Engineer: This site on the cell division protein FtsZ sets strands with exposed backbone beside a loop of mixed charge, so an antibody Fv must compete with water for polar groups.

The target is: MIGMHYGTASVPRSEVLPGTMLQHHGKTYRASANVEKGLYAFNIFEKTIIKSDSVVVLLNERGEPMVH

The starting Fv is: VH: QVQLVQSGAEVKKPGASVKVSCKASGYNFTSGALNWMRQAPGQGLEWMGWISLNGTGQKYADKFQGRVTFTLDTSISTAYMELSRLRSDDTAVYYCARPPPGNYSSFAYWGQGTLVTVSS VL: DVVMTQSPLSLPVTLGQPASISCRSSQSAPSRKRRSYFHWYLQKPGQSPQLLIYKLSNRYSGVPDRFSGSGSGTDFTLKISRVEAEDVGVYYCMQSWEAPATFGQGTKLEIK

Computed backbone of the complex, before any changes:
């Protein structure tokens, strides 16, 4: 269930805002808190913490991270 | 530090195609997206679209849809813009540009421009 | 598409005097947050465009504080408090709240 998006981009984890749509380990999540410990993210099935330096985010039609 | 270096000027006849290259240095090439603009002589800037540098997506402005293709060669940190079925009103300086860190809606790093002249 | 209309198109200024460039959009941005997706560029003679002001009012790195940007509704303004010789060139506004991103037609600033 990926909504309409225009591809993805790698961005530094530090630049991910709450509500950003991202891909992690083949699954789509929505970002929440982004803290020193990691980037918290969730979907309707699960929650996870992303600790990598880069994050793959979904892009809107303007080529920017998709934020909901 | 971030540099975008474009290929040299080209002269083309109507109906031909042109492929402009944009080579990046001083930055992780696969991070973010690259935008393409053009500027006809004595005129303003026109946005042509973008390509994600991880190779997973692109958007072309409706005006160019069907005539423009963006591609990448990540092994040499280079992006390409190919414009086909050229017309005299495609004569312009073509630019590649990238957003600065943390601000994906503007363009901080610009190539030096590539003049494409289309004349019979 | 959003049409950005600049005025004036030609702006001769005396060194040391203020200058003001206006940009008007044909449509409002869909929200106040998205209205901030508006930027100013300077293209000096023979050069590529350079970013001056991003997200309405933020000066990009290295841009002198004599440059300021503002906007409300469909009206946007770039001000230069005291024009210097290196400010010569063509100024472009750009909206990026909606695809396609669109630029104004440019304002050529010259020293009298």
């Amino acid at each position: 269930m990926i909504g309409m998006h225009y591809g993805t981009a790698s961005v530094p984890r530090s630049e991910v805002l709450p509500g950003t749509m991202l891909q992690h380990h083949g699954k789509t999540y929505r970002a929440s808190a982004n803290v020193e410990k990691g980037l918290y993210a969730f979907n309707i099935f699960e929650k996870t913490i992303i600790k990598s330096d880069s994050v793959v985010v979904l892009l809107n039609e303007r080529g920017e991270p998709m934020v909901h | 530090q971030v540099q975008l270096v474009q290929s040299g000027a080209e002269v083309k006849k109507p109906g031909a195609s042109v492929k402009v290259s944009c080579k990046a240095s001083g930055y992780n090439f696969t991070s973010g997206a690259l935008n393409w603009m053009r500027q006809a002589p004595g005129q303003g800037l026109e946005w042509m679209g973008w390509i994600s540098l991880n190779g997973t997506g692109q958007k072309y402005a409706d005006k160019f849809q069907g005539r423009v293709t963006f591609t990448l060669d990540t092994s040499i940190s280079t992006a390409y813009m190919e414009l086909s079925r050229l017309r005299s009103d495609d004569t312009a300086v073509y630019y590649c540009a990238r957003p600065p860190p943390g601000n994906y809606s503007s363009f901080a790093y610009w190539g030096q421009g590539t003049l494409v002249t289309v004349s019979s | 598409d959003v049409v950005m209309t600049q005025s004036p198109l030609s702006l001769p200024v005396t060194l040391g005097q203020p200058a003001s460039i206006s940009c008007r959009s044909s449509q409002s941005a869909p929200s106040r947050k998205r209205r901030s997706y508006f930027h100013w560029y300077l293209q000096k003679p023979g050069q590529s465009p350079q970013l001056l002001i991003y997200k309405l009012s933020n000066r990009y790195s290295g841009v002198p504080d004599r440059f300021s940007g503002s906007g409300s509704g469909t009206d946007f303004t770039l001000k230069i408090s005291r024009v210097e010789a290196e400010d010569v060139g063509v100024y472009y506004c750009m909206q990026s709240w909606e695809a396609p991103a669109t630029f104004g037609q440019g304002t050529k600033l010259e020293i009298k």

Numbering is sequential along each chain, and binder residues are marked heavy or light.

Analyst: Every structure and outcome here is a computed prediction, with no binding measured.

Engineer: Heavy Tyr104 lies against target Val11, Glu64 and Pro65 and hydrogen-bonds to Glu15. How does heavy Tyr104 to Leu compare with the start in affinity?

Analyst: It is predicted to fall far short. No reliable pose emerges, but leucine lacks both the ring and the hydroxyl.

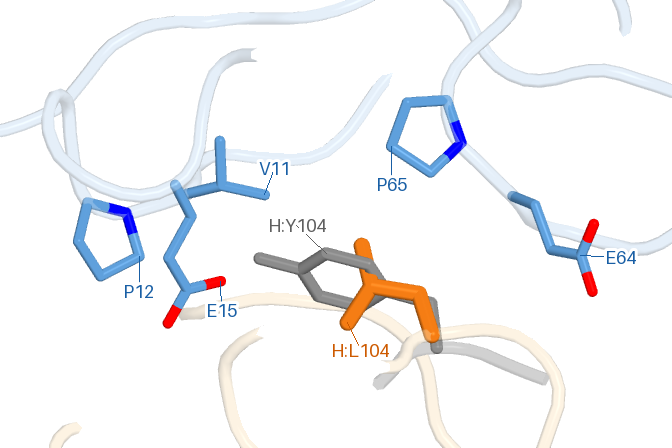
Heavy Tyr104 to Leu, with the old side chain gray, the new one orange, and target Val11, Glu15, Glu64 and Pro65 blue. Throughout, dashed lines are the polar contacts of just the one model drawn; the text goes by what most predictions agree on, which may be fewer bonds.

Engineer: Does heavy Tyr104 to Val, at those same contacts, make the binder stickier?

Analyst: No, far less sticky in the prediction, again without a dependable pose. Smaller aliphatic groups seem unable to replace this tyrosine.

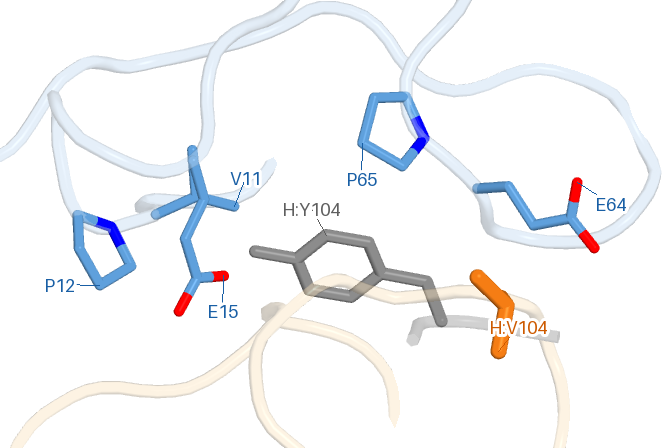
Heavy Tyr104 to Val, overlaid on the earlier pose by target Val11, Glu15, Glu64 and Pro65.

Engineer: Heavy Trp50 covers target Tyr6, Leu59, Glu61, Arg62 and Gly63 and hydrogen-bonds to Glu61's backbone. Heavy Gly102's backbone bonds to target Glu15. Is it correct that heavy Trp50 to Tyr with heavy Gly102 to Lys outperforms the running best?

Analyst: No, it is predicted to underperform badly. Its placement is uncertain, and this mutant alone cannot separate the changes.

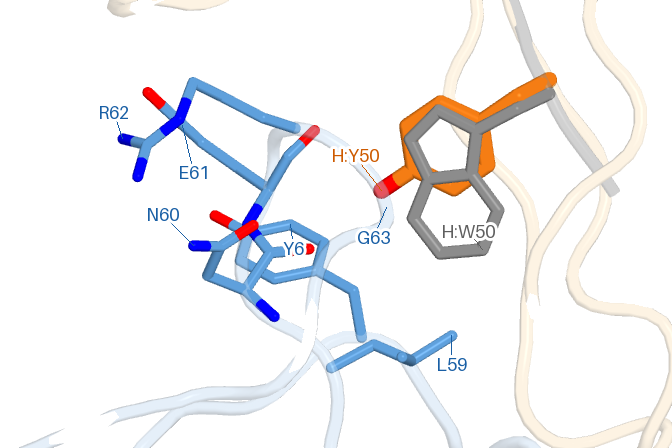
Heavy Trp50 to Tyr, overlaid on the earlier pose by target Tyr6 and Leu59 through Gly63.

Engineer: Heavy Thr30 grazes target Ser10. Would heavy Thr30 to Ser, with heavy Gly102 to Lys again, make the binder better?

Analyst: Probably not; it looks unchanged. The serine still grazes, while the lysine keeps the backbone bond and leans on target Glu15. That suggests the tryptophan replacement hurt the previous mutant.

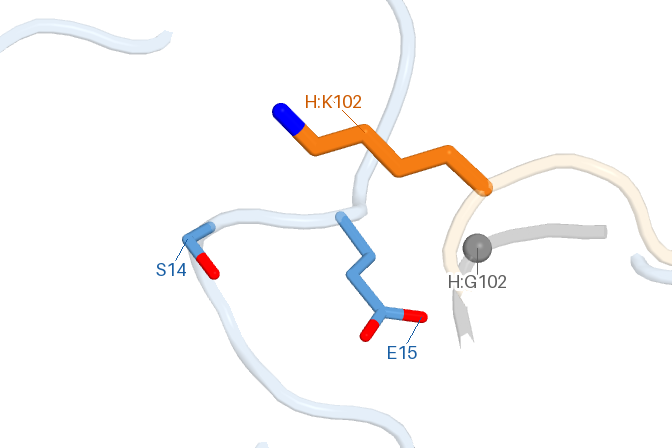
Heavy Gly102 to Lys beside target Ser14 and Glu15.

Engineer: Heavy Gly32 pairs backbone to backbone with target Ser10, and heavy Asn54 hydrogen-bonds to target Thr8's backbone and side chain. With heavy Gly32 to Asn and heavy Asn54 to Leu, is the binder stronger or weaker?

Analyst: Weaker, as modelled, with no trustworthy pose. Leucine's side chain cannot hydrogen-bond, and replacing glycine may crowd the strand; either could be responsible.

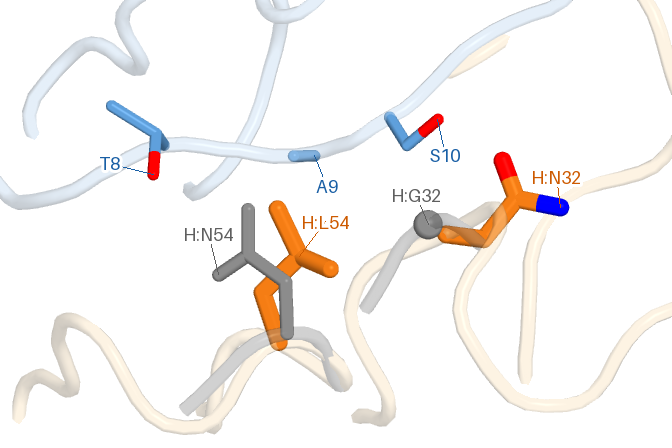
Heavy Asn54 to Leu and heavy Gly32 to Asn along target Thr8, Ala9 and Ser10.

Engineer: Light Ala99 rests on target Glu61. Does light Ala99 to Val retain, exceed or fall short of the running best's binding?

Analyst: It exceeds it by a wide predicted margin and becomes the running best. Valine reaches target Arg62 as well as Glu61, and light Tyr37 also meets that arginine. The extra methyl groups probably fill space along these charged residues' carbon stems.

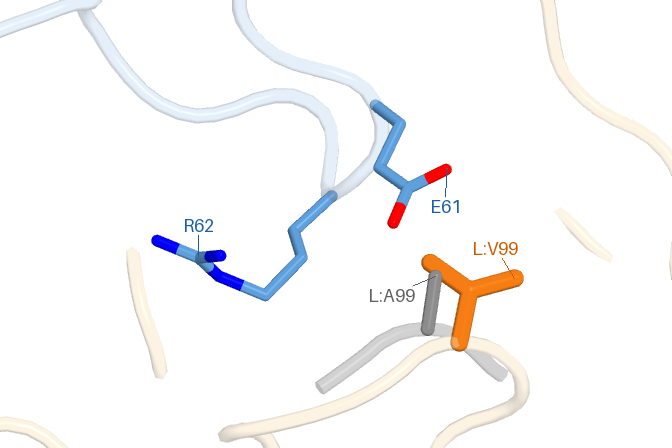
Light Ala99 to Val beside target Glu61 and Arg62.

Engineer: How does heavy Gly102 to His, at the backbone bond to target Glu15, compare in affinity?

Analyst: The prediction closely matches the running best. Histidine rests against that glutamate but loses the bond, perhaps an even trade.

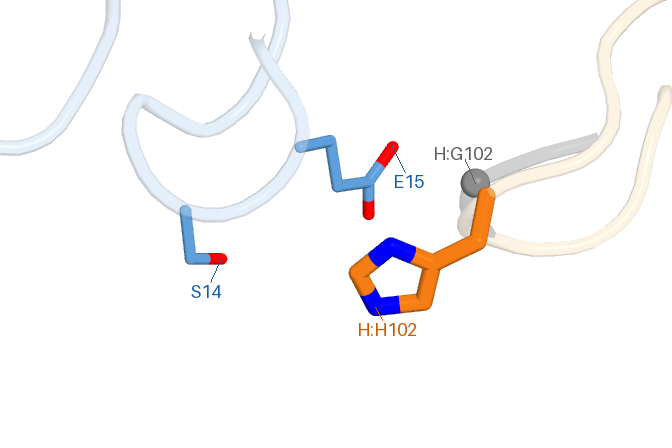
Heavy Gly102 to His beside target Ser14 and Glu15.

Engineer: Heavy Ser31 hydrogen-bonds to target Ser10's backbone. Does heavy Ser31 to Tyr make the binder stickier?

Analyst: Yes, it is predicted to be stickier, and the change is kept. Tyrosine spreads over target Ser10, Val11, Pro12 and Ser54. Burying that surface likely outweighs the lost hydrogen bond.

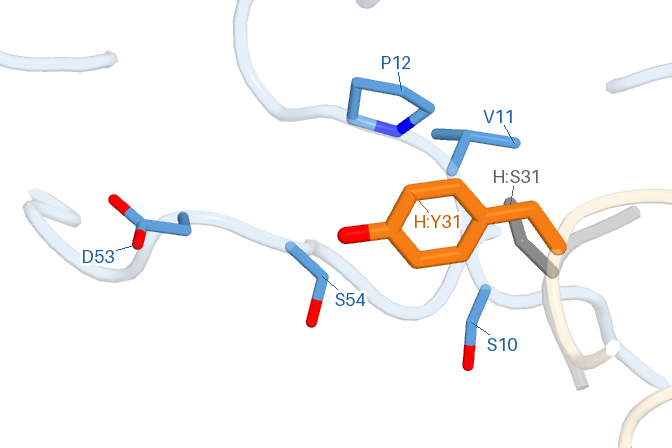
Heavy Ser31 to Tyr with target Ser10, Val11, Pro12 and Ser54.

Engineer: Heavy Gly57 skims target Tyr6 and Gly7, and heavy Lys59 now forms a salt bridge with target Glu61. Is it correct that heavy Gly57 to Lys with heavy Lys59 to Tyr outperforms the running best?

Analyst: No, it underperforms in the model. The new lysine lies along target Tyr6 and Gly7, and the tyrosine meets target Tyr6. Those contacts may not repay the missing salt bridge, though neither change is isolated.

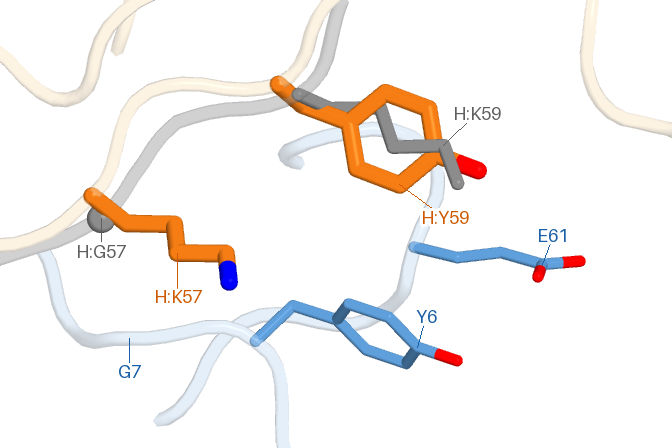
Heavy Lys59 to Tyr and heavy Gly57 to Lys near target Tyr6, Gly7 and Glu61.

Engineer: Heavy Asn54 bonds to target Thr8 and touches Ala9, while light Val99 sits against target Glu61 and Arg62. Would heavy Asn54 to Phe with light Val99 to Tyr make the binder better?

Analyst: Probably not; it looks far worse, with no settled pose. Phenylalanine gives up the amide's hydrogen bonds, and either ring could be too bulky.

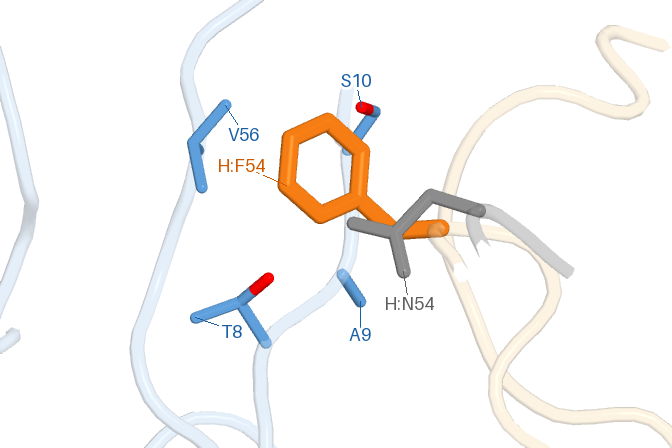
Heavy Asn54 to Phe, overlaid on the earlier pose by target Thr8, Ala9, Ser10 and Val56.

Engineer: Heavy Ala33 brushes target Gly63, and heavy Thr56 hydrogen-bonds to target Thr8's backbone and side chain. Would you call heavy Ala33 to Val with heavy Thr56 to Asn stronger or weaker?

Analyst: Stronger, by prediction, and both carry forward. Valine brushes target Leu59 and Gly63, and asparagine pairs backbone to backbone with target Thr8. Heavy Asn54 trades its bond to target Thr8's backbone for one to Ser10, while heavy Tyr104 loses target Val11 and Glu15. These mixed shifts don't clearly explain the gain or credit either change.

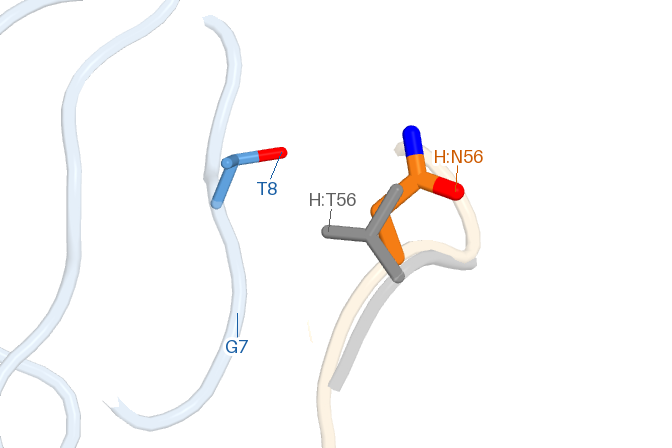
Heavy Thr56 to Asn beside target Gly7 and Thr8.

Engineer: Light Trp97 only just reaches target Arg62. Does light Trp97 to Thr retain, exceed or fall short of the running best's binding?

Analyst: It is expected to retain it, and is not kept. Threonine's contact is similarly marginal, and light Tyr37 slips off target Glu64. The indole seems to contribute little.

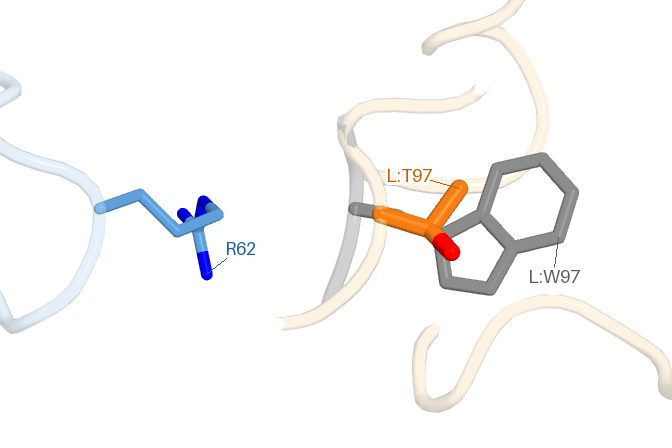
Light Trp97 to Thr near target Arg62.

Engineer: Light Glu98 also skims target Arg62. How does light Glu98 to Trp compare in affinity?

Analyst: It is a close match in the model, so the running best stands. The new tryptophan finds no lasting contact. Light Arg34 gains a salt bridge to target Glu64 as light Tyr37 leaves it, and light Trp97's backbone bonds to target Arg62, apparently without net benefit.

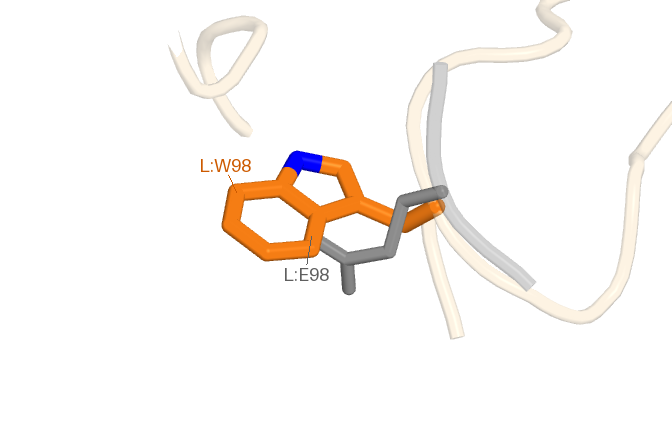
Light Glu98 to Trp, with no target residue near enough to draw.

Engineer: Heavy Trp50 still covers target Tyr6, Leu59, Arg62 and Gly63 and bonds to Glu61's backbone. Light Tyr37 touches target Glu64. Does heavy Trp50 to Tyr with light Tyr37 to Arg make the binder stickier?

Analyst: No, about equally sticky as computed, and neither is kept. The tyrosine hydrogen-bonds to the backbone of target Asn60, Glu61 and Gly63 and rests on Arg62 and Gly63. The arginine forms a salt bridge with target Glu64 but presses against the like-charged Arg62. The earlier mutant with this tyrosine fares far worse, so tolerance may depend on the accompanying change or those already kept.

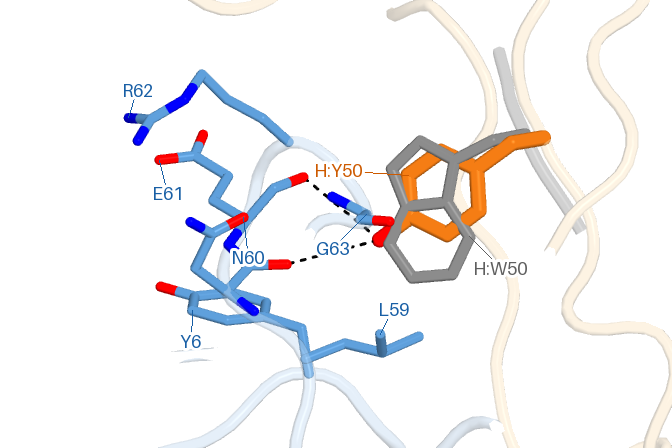
Heavy Trp50 to Tyr with target Tyr6 and Leu59 through Gly63.

Engineer: Light Pro30 has no consistent target contact. Is it correct that light Pro30 to Ala outperforms the running best?

Analyst: No, predicted performance is on par, so proline stays. Alanine makes no stable contact either. Target Arg62 gains contact with light Tyr37 and a bond to light Trp97's backbone, possibly offset by the positive charge of light Lys33 drawing near.

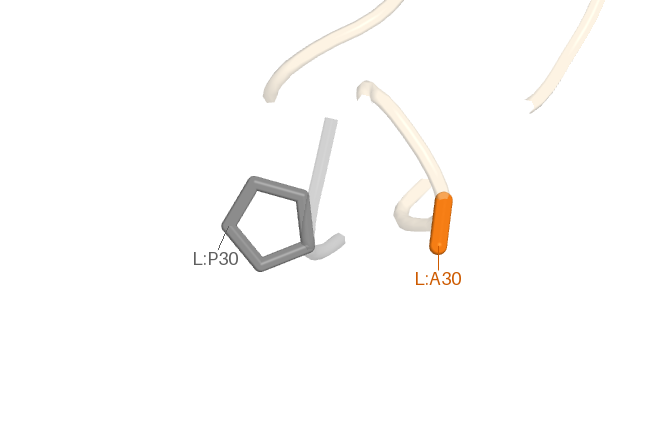
Light Pro30 to Ala, with the old binder overlaid on the new pose and no target residue near enough to draw.

Engineer: Which design ranks highest overall?

Analyst: The one combining light Ala99 to Val, heavy Ser31 to Tyr, heavy Ala33 to Val and heavy Thr56 to Asn. It ranks far above the start, with a confidently predicted interface.

Its sequence is: VH: QVQLVQSGAEVKKPGASVKVSCKASGYNFTYGVLNWMRQAPGQGLEWMGWISLNGNGQKYADKFQGRVTFTLDTSISTAYMELSRLRSDDTAVYYCARPPPGNYSSFAYWGQGTLVTVSS VL: DVVMTQSPLSLPVTLGQPASISCRSSQSAPSRKRRSYFHWYLQKPGQSPQLLIYKLSNRYSGVPDRFSGSGSGTDFTLKISRVEAEDVGVYYCMQSWEVPATFGQGTKLEIK

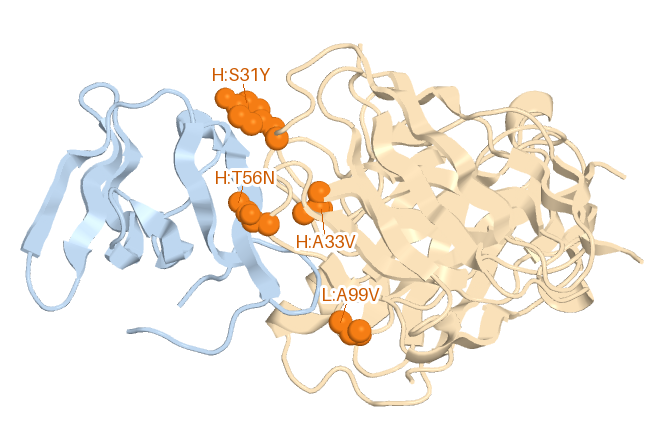
The final complex, with the target pale blue, the binder pale orange and side chains that differ from the start as orange spheres.

Engineer: What does this target want from a binder?

Analyst: Along the strand, the predictions favor hydrogen bonds to target Thr8 and Ser10, from the backbones of heavy Gly32 and Asn56 and the small polar side chains of heavy Ser52 and Asn54. Heavy Asn56 is supported only together with heavy Val33. They also favor an aromatic ring, heavy Tyr31, over target Val11 and Pro12.

At the charged loop, they favor the aromatic heavy Trp50 and Tyr104, the compact hydrophobic light Val99, and the positive heavy Lys59 opposite target Glu61. Changes at heavy 30 and 102 or light 30, 97 and 98 appear to offer little. The predictions argue against aliphatic replacements for heavy Tyr104 and, less certainly because those changes come in pairs, against hydrophobic residues at heavy 54, a large ring at light 99, or losing the charge at heavy 59.